Biochemist: The target is an ASCH domain-containing protein, possibly a single domain of it, and the binder is a nanobody.

Target: MNQKELIPNPEDRIMCVKVGKVKRENLYEMTRKYWKVDIIRARRATHVLAIVNGIVEEVYNPVDWKYTEDPKHIGRCEFLGVEDEHTTYIGKDVSAFYGKSQNPVKYINM

Starting design: QVQLQESGGGLVQAGGSLRLSCAASGSITSIYRAGWYRQAPGKQREFVAISTTNLTFYAGSVKGRFTISRDNAKNTVYLQMNSLEPEDTAVYYCNVLAGGGFYWGQGTQVTVSA

Folding the sequences together gives this model.
Amino acid sequence: MNQKELIPNPEDRIMCVKVGKVKRENLYEMTRKYWKVDIIRARRATHVLAIVNGIVEEVYNPVDWKYTEDPKHIGRCEFLGVEDEHTTYIGKDVSAFYGKSQNPVKYINM
Amino acid sequence: QVQLQESGGGLVQAGGSLRLSCAASGSITSIYRAGWYRQAPGKQREFVAISTTNLTFYAGSVKGRFTISRDNAKNTVYLQMNSLEPEDTAVYYCNVLAGGGFYWGQGTQVTVSA
Repeated sequence: MNQKELIPNPEDRIMCVKVGKVKRENLYEMTRKYWKVDIIRARRATHVLAIVNGIVEEVYNPVDWKYTEDPKHIGRCEFLGVEDEHTTYIGKDVSAFYGKSQNPVKYINM
Repeated sequence: QVQLQESGGGLVQAGGSLRLSCAASGSITSIYRAGWYRQAPGKQREFVAISTTNLTFYAGSVKGRFTISRDNAKNTVYLQMNSLEPEDTAVYYCNVLAGGGFYWGQGTQVTVSA
């Protein structure tokens, strides 16, 4: 049995983002910005999963999305969120959901 | 099909209170997340308050003054707004994630005069 594979709750609207190959000191700041995403779709997310080396390192509950106001990142989006203290997703493997995709952003149930 | 209708907006003097309502019409099964957002002229829509089973969270600028609640029997979400300030002036939108869908209301104007 593969107990490490992510098994999504059907009610969760999940956005996975690849934030690098090695965990960074300020994971929230790396996870929340600057993404080229459809903001209408992104606002539907209940969970944002920070992915490091195919593994869920942390889970955030986004409460707001906006276009960044920094001119160097025109058209990119960022979210405001909080850590999900009730999650069971930390440590789960999401590699199967990405497959061979080059896109750092992957949606589940959305 | 679900439609959301906000009401309770209007003109109020600084320091006053308003209660916004967001009533769902049509069939709605379960509300997983309810939220309020606002948009002032020339600005992006911003977060005000959100309520789920495990989380009630407020924007820092409204914490302690605004309270989100809901009446599941009436399929209605509320925002009680106390101690209103001119900076609270905006169109307020409710947002509901429920069984089968993700819904926005059309907005209600709140104007707070000095």

How does the design sit?

Structural biologist: Every structure and effect on binding here is computed from a model of the interface, not measured. Numbering is sequential along each chain, with no antibody scheme.

The binder's framework lies along a target strand: Y37 and Q44 hydrogen-bond to the backbone at target V63 and Y67, and F47 covers target V63 and D64. In CDR2, I50, L55 and F57 meet the target's V63/V82 patch, and N54 touches target H86. In CDR1, Y32 rests against target E11, while R33 bonds to the backbone of target R43 and A45. CDR3's F102 leans on the target's helical R43 and R44.

Biochemist: The first candidate has Y32F and T53K. How does it compare?

Structural biologist: It is a better predicted binder and becomes the reference. F32 still meets target E11 without the hydroxyl, and K53 in CDR2 grazes E11, which T53 did not. Lysine may suit that acidic neighbour, but neither mutation is isolated.

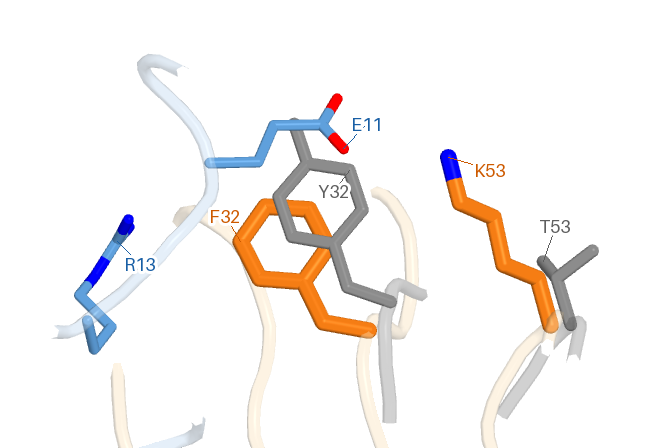
Y32F and T53K near target E11 and R13, with old side chains gray, new ones orange and target residues blue. These views use one predicted model apiece and draw its polar contacts as dashes; the text goes by what most predictions agree on, which may be fewer bonds.

Biochemist: What about S30N in CDR1?

Structural biologist: It is predicted to be neutral, and the reference keeps serine. Neither side chain makes a lasting contact with the target.

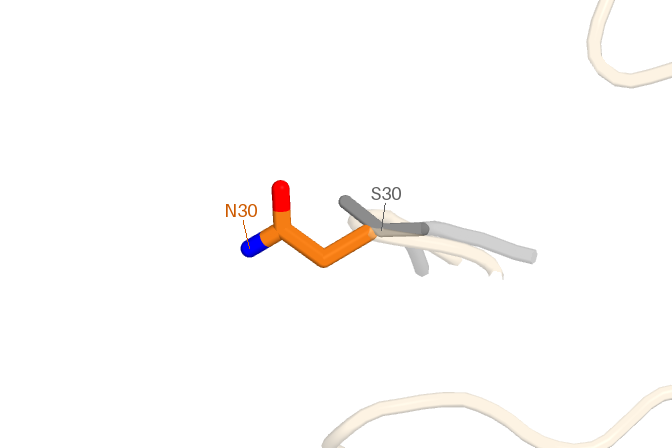
S30N, with no target residue close enough to draw.

Biochemist: And F32Y, N54T, G99A and F102G together?

Structural biologist: They are predicted to be very harmful, leaving no reliable placement of the binder. Glycine removes the ring that lay against target R43 and R44, a plausible cost. The contacts with target E11 and H86 could also suffer, so the blame cannot be assigned.

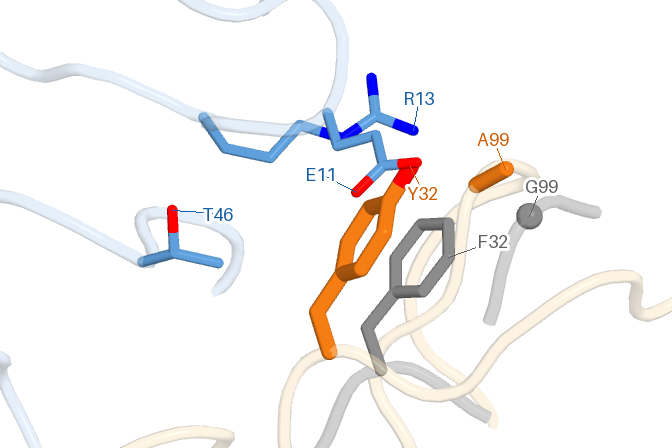
F32Y and G99A with target E11, R13 and T46.

Biochemist: Next come F32L, R33F, L55F and F102L.

Structural biologist: This is a much poorer predicted binder, with an uncertain pose. Phenylalanine cannot donate R33's hydrogen bonds to the target backbone, and the other mutations reshape the side chains facing target E11, V82, R43 and R44.

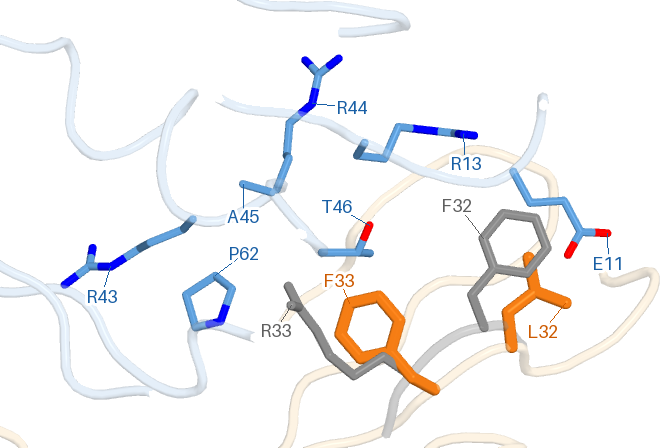
R33F and F32L laid onto the reference pose, near target E11, R43 and A45.

Biochemist: How about R33N, L55D, F57G and F102Y?

Structural biologist: The modelled interaction gets far weaker, and no dependable arrangement emerges. Asparagine has much less reach than arginine, while L55D and F57G strip hydrophobic cover from target V82 and V63. Either could contribute, and F102Y cannot be judged separately.

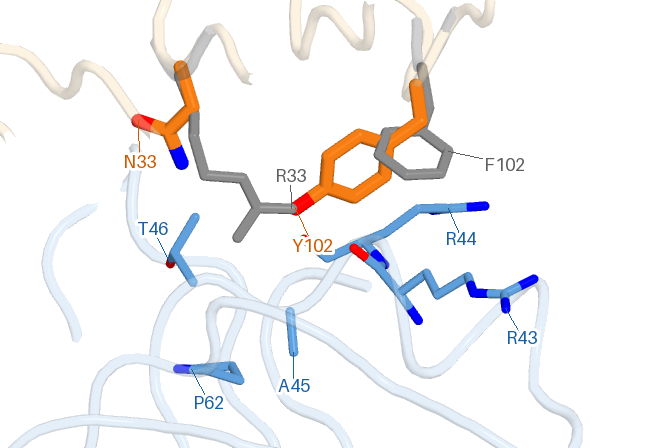
F102Y and R33N superimposed on the reference pose, beside target R43, R44 and A45.

Biochemist: What does F102N do alone?

Structural biologist: It is predicted to be strongly deleterious. Asparagine only brushes target R43 and R44, where the ring lay against them. New contacts appear, including a salt bridge from binder R45 to target D64 and a bond from R33 to the target's P62 backbone, but apparently do not compensate in this setting.

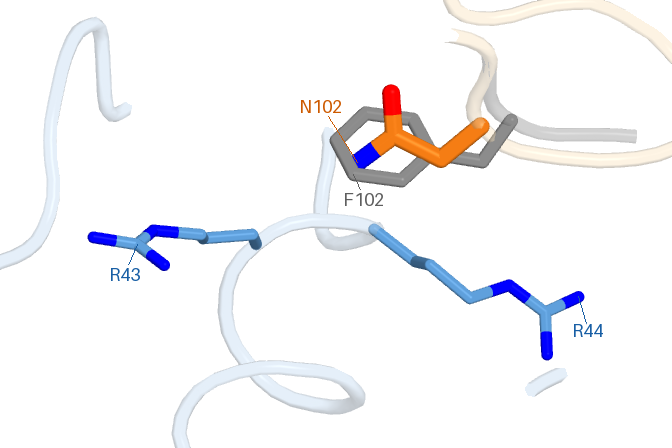
F102N beside target R43 and R44.

Biochemist: And R33L by itself?

Structural biologist: Predicted binding falls sharply, and the model cannot place the binder with confidence. Leucine has no side-chain donor for the backbone of target R43 and A45, which suggests that those hydrogen bonds help anchor the reference.

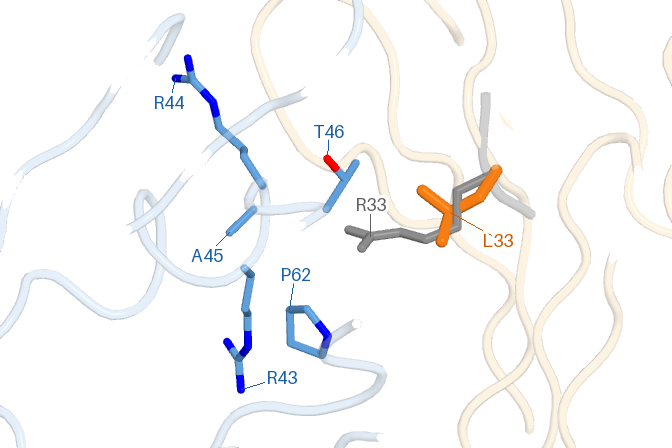
R33L overlaid on the reference pose, near target R43, A45 and P62.

Biochemist: What happens with L55Y and F57S in CDR2?

Structural biologist: The pair is predicted to be very harmful, and the pose becomes unreliable. Both original residues touch target V82, and F57 also covers V63. Serine may leave that patch exposed, or tyrosine may fit poorly.

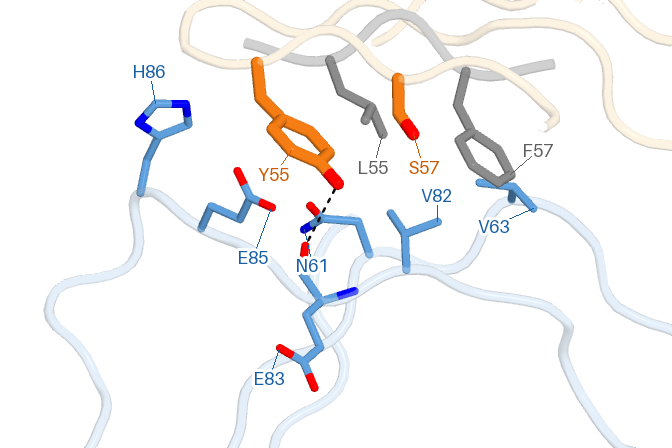
L55Y and F57S around target V63, V82 and E85.

Biochemist: What of R33K?

Structural biologist: It gives a much poorer predicted binder despite keeping the charge. Lysine bonds to the backbone of target A45 but no longer R43, and binder N54 loses target H86. Arginine's broad guanidinium, able to donate in several directions, seems to offer something charge alone does not.

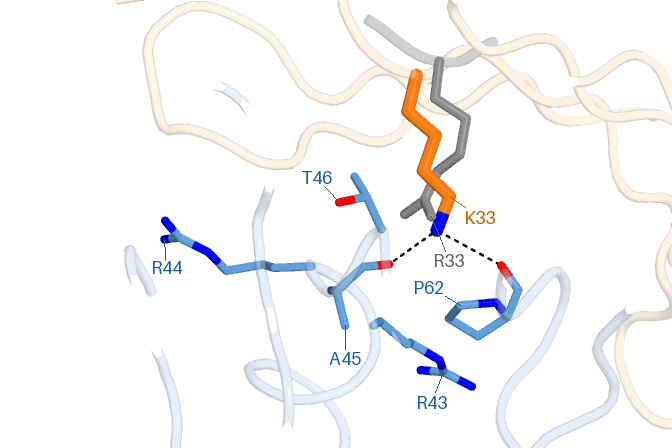
R33K with target R43, A45 and P62.

Biochemist: The next candidate combines S30N, T52I, L55R and F102N.

Structural biologist: The modelled interaction gets stronger, and all four enter the reference. Where leucine touched target V82, R55 bonds to the target's E83 backbone and forms a salt bridge with E85. I52 newly skims target N61, V63 and V82, N30 grazes target E11, and N102 only lightly meets target R43 and R44.

Elsewhere, F32 settles against target T46 and N61, R33 trades the target's R43 and A45 backbone for that of P62, and N54 leaves target H86. R55 is an attractive explanation, though it is not isolated. F102N was predicted to be very harmful alone, so its setting evidently matters.

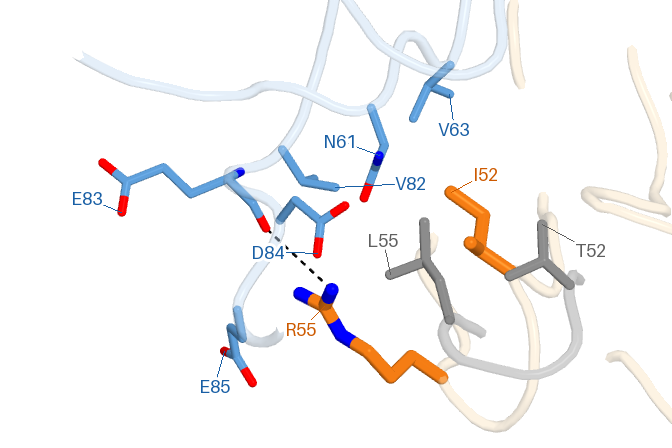
L55R and T52I near target V63, V82, E83 and E85.

Biochemist: What about L97F in CDR3?

Structural biologist: It is predicted to be highly deleterious. Phenylalanine touches target R44 and T46 just as leucine does. The backbone bond to target R13 moves from binder G99 to G100, and K53 gains a salt bridge to target D84. The ring may disturb the loop, but the contacts do not explain so large a drop.

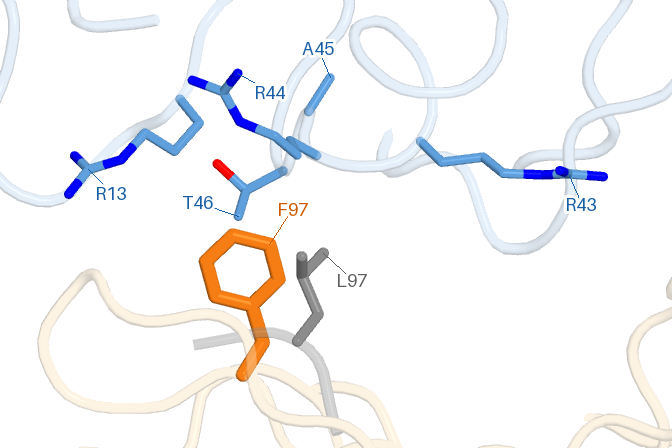
L97F among target R13, R44 and T46.

Biochemist: And I28V with F57V?

Structural biologist: Together they are predicted to be harmless, and the reference stays as it is. Position 28 has no stable target contact either way. V57 barely reaches target V82, but I52 sits more closely against target N61, perhaps compensating. G99 loses its bond to target R13 here too, so that loss need not be costly.

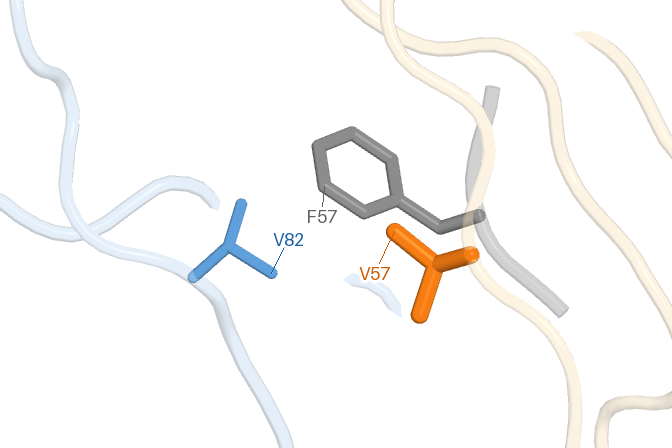
F57V next to target V82.

Biochemist: Now take R33V, R55N, L97E and G99W.

Structural biologist: This candidate is a far poorer predicted binder, without a trustworthy pose. It removes the arginines that engage target P62, E83 and E85, puts a charge where leucine meets target R44 and T46, and adds bulk near target R13. Any of these could matter.

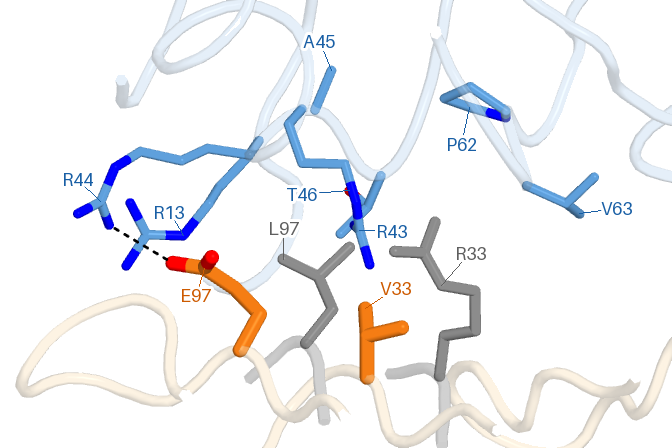
L97E and R33V near target R44, T46 and P62.

Biochemist: How does F32T fare?

Structural biologist: The modelled interaction gets much weaker. The reference's ring lies against target T46, H47 and N61, whereas threonine just grazes E11 and T46. Binder R55 also loses its salt bridge to target E85. The ring probably fills a space that helps seat the neighbouring loops.

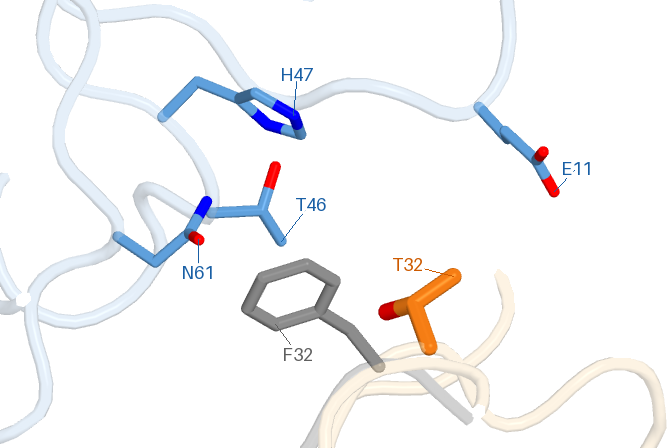
F32T with target E11, T46, H47 and N61.

Biochemist: What about I50L and L97I?

Structural biologist: They are predicted to be very harmful, and the binder's position becomes uncertain. I50 contacts target V63, and L97 contacts target R44 and T46. Both mutations keep size and hydrophobicity while moving a branch, so shape seems important at one site at least.

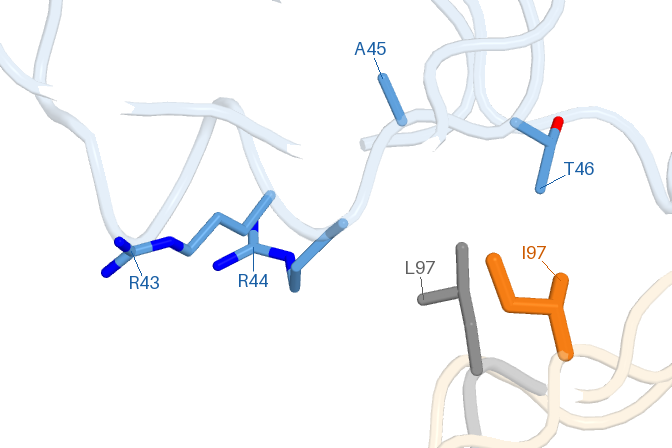
L97I beside target R44 and T46.

Biochemist: And F32Y, I52L, R55F and L97Y?

Structural biologist: Predicted binding drops steeply, with no convincing pose. R55F gives up the polar bonds to target E83 and E85, and L97Y puts a ring where phenylalanine already fared badly. The mutations at 32 and 52, both near target N61, cannot be judged separately.

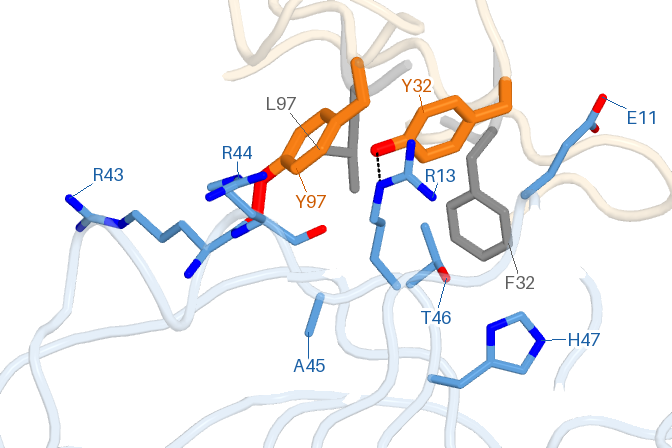
L97Y and F32Y near target R44, T46 and H47.

Biochemist: What does G99P do?

Structural biologist: It is predicted to be beneficial and joins the reference. Proline keeps the backbone hydrogen bond to target R13 and adds contact with target E11. Its ring may also stiffen CDR3 in a suitable shape.

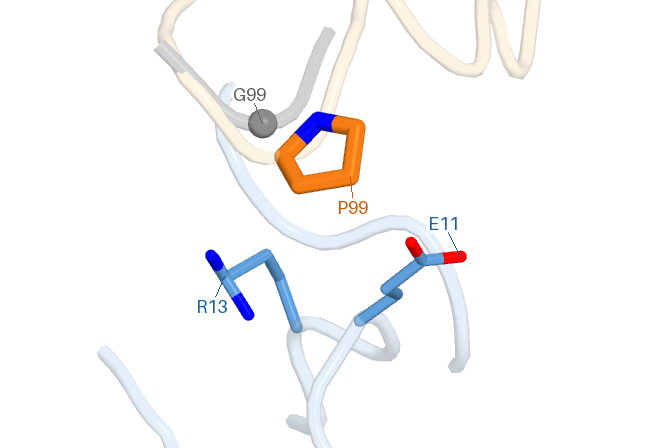
G99P with target E11 and R13.

Biochemist: And N30L with G101Y?

Structural biologist: That is a poorer predicted binder, so neither is kept. N30 now hydrogen-bonds to target E11, which leucine can touch but not bond to. Y101 loses glycine's slight contact with target R44, and P99 loses its bond to target R13. Either mutation could be responsible.

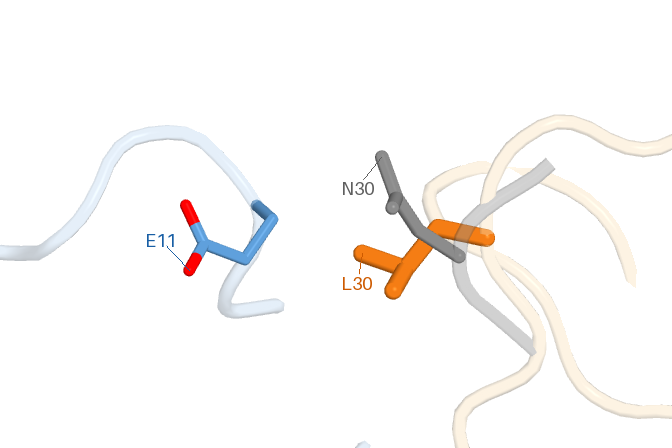
N30L beside target E11.

Biochemist: Which design comes out best overall?

Structural biologist: The one carrying S30N, Y32F, T52I, T53K, L55R, G99P and F102N. It is a far better predicted binder than the start, with a confidently modelled interface. Its N102 bonds to the backbone of target R43, although binder R45 lies near that same positive residue.

Final design: QVQLQESGGGLVQAGGSLRLSCAASGSITNIFRAGWYRQAPGKQREFVAISIKNRTFYAGSVKGRFTISRDNAKNTVYLQMNSLEPEDTAVYYCNVLAPGGNYWGQGTQVTVSA

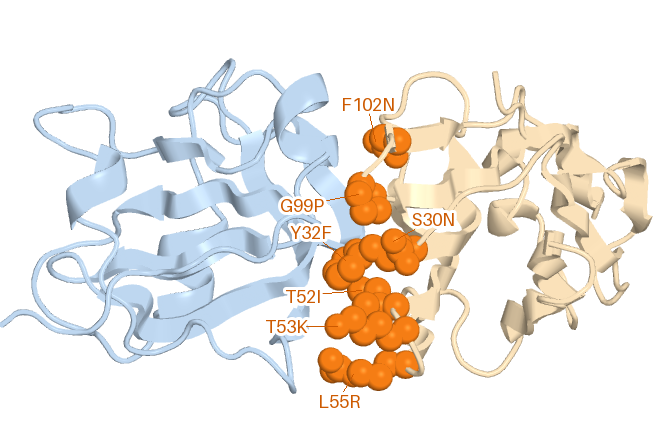
The final complex, with the target pale blue, the binder pale orange and side chains that differ from the start as orange spheres.

Biochemist: So what does this target want from a binder?

Structural biologist: The predictions favor a framework that lies along the target strand through Y37, Q44 and F47, none of them varied here, with I50 against target V63. In CDR1, they favor phenylalanine at 32 against target T46, H47 and N61, and arginine at 33 to bond to the target backbone. CDR3 does best with leucine at 97 against target R44 and T46, and proline at 99 by target E11 and R13.

With less direct support, they favor arginine at 55 for target E83 and E85, a hydrogen-bonding residue at 30 for target E11, and hydrophobic side chains at 52 and 57 near target V82. They argue against replacing R33, even with lysine, shrinking F32 or putting a ring at 97. Giving up F102 is costly on its own and is tolerated here only alongside other mutations.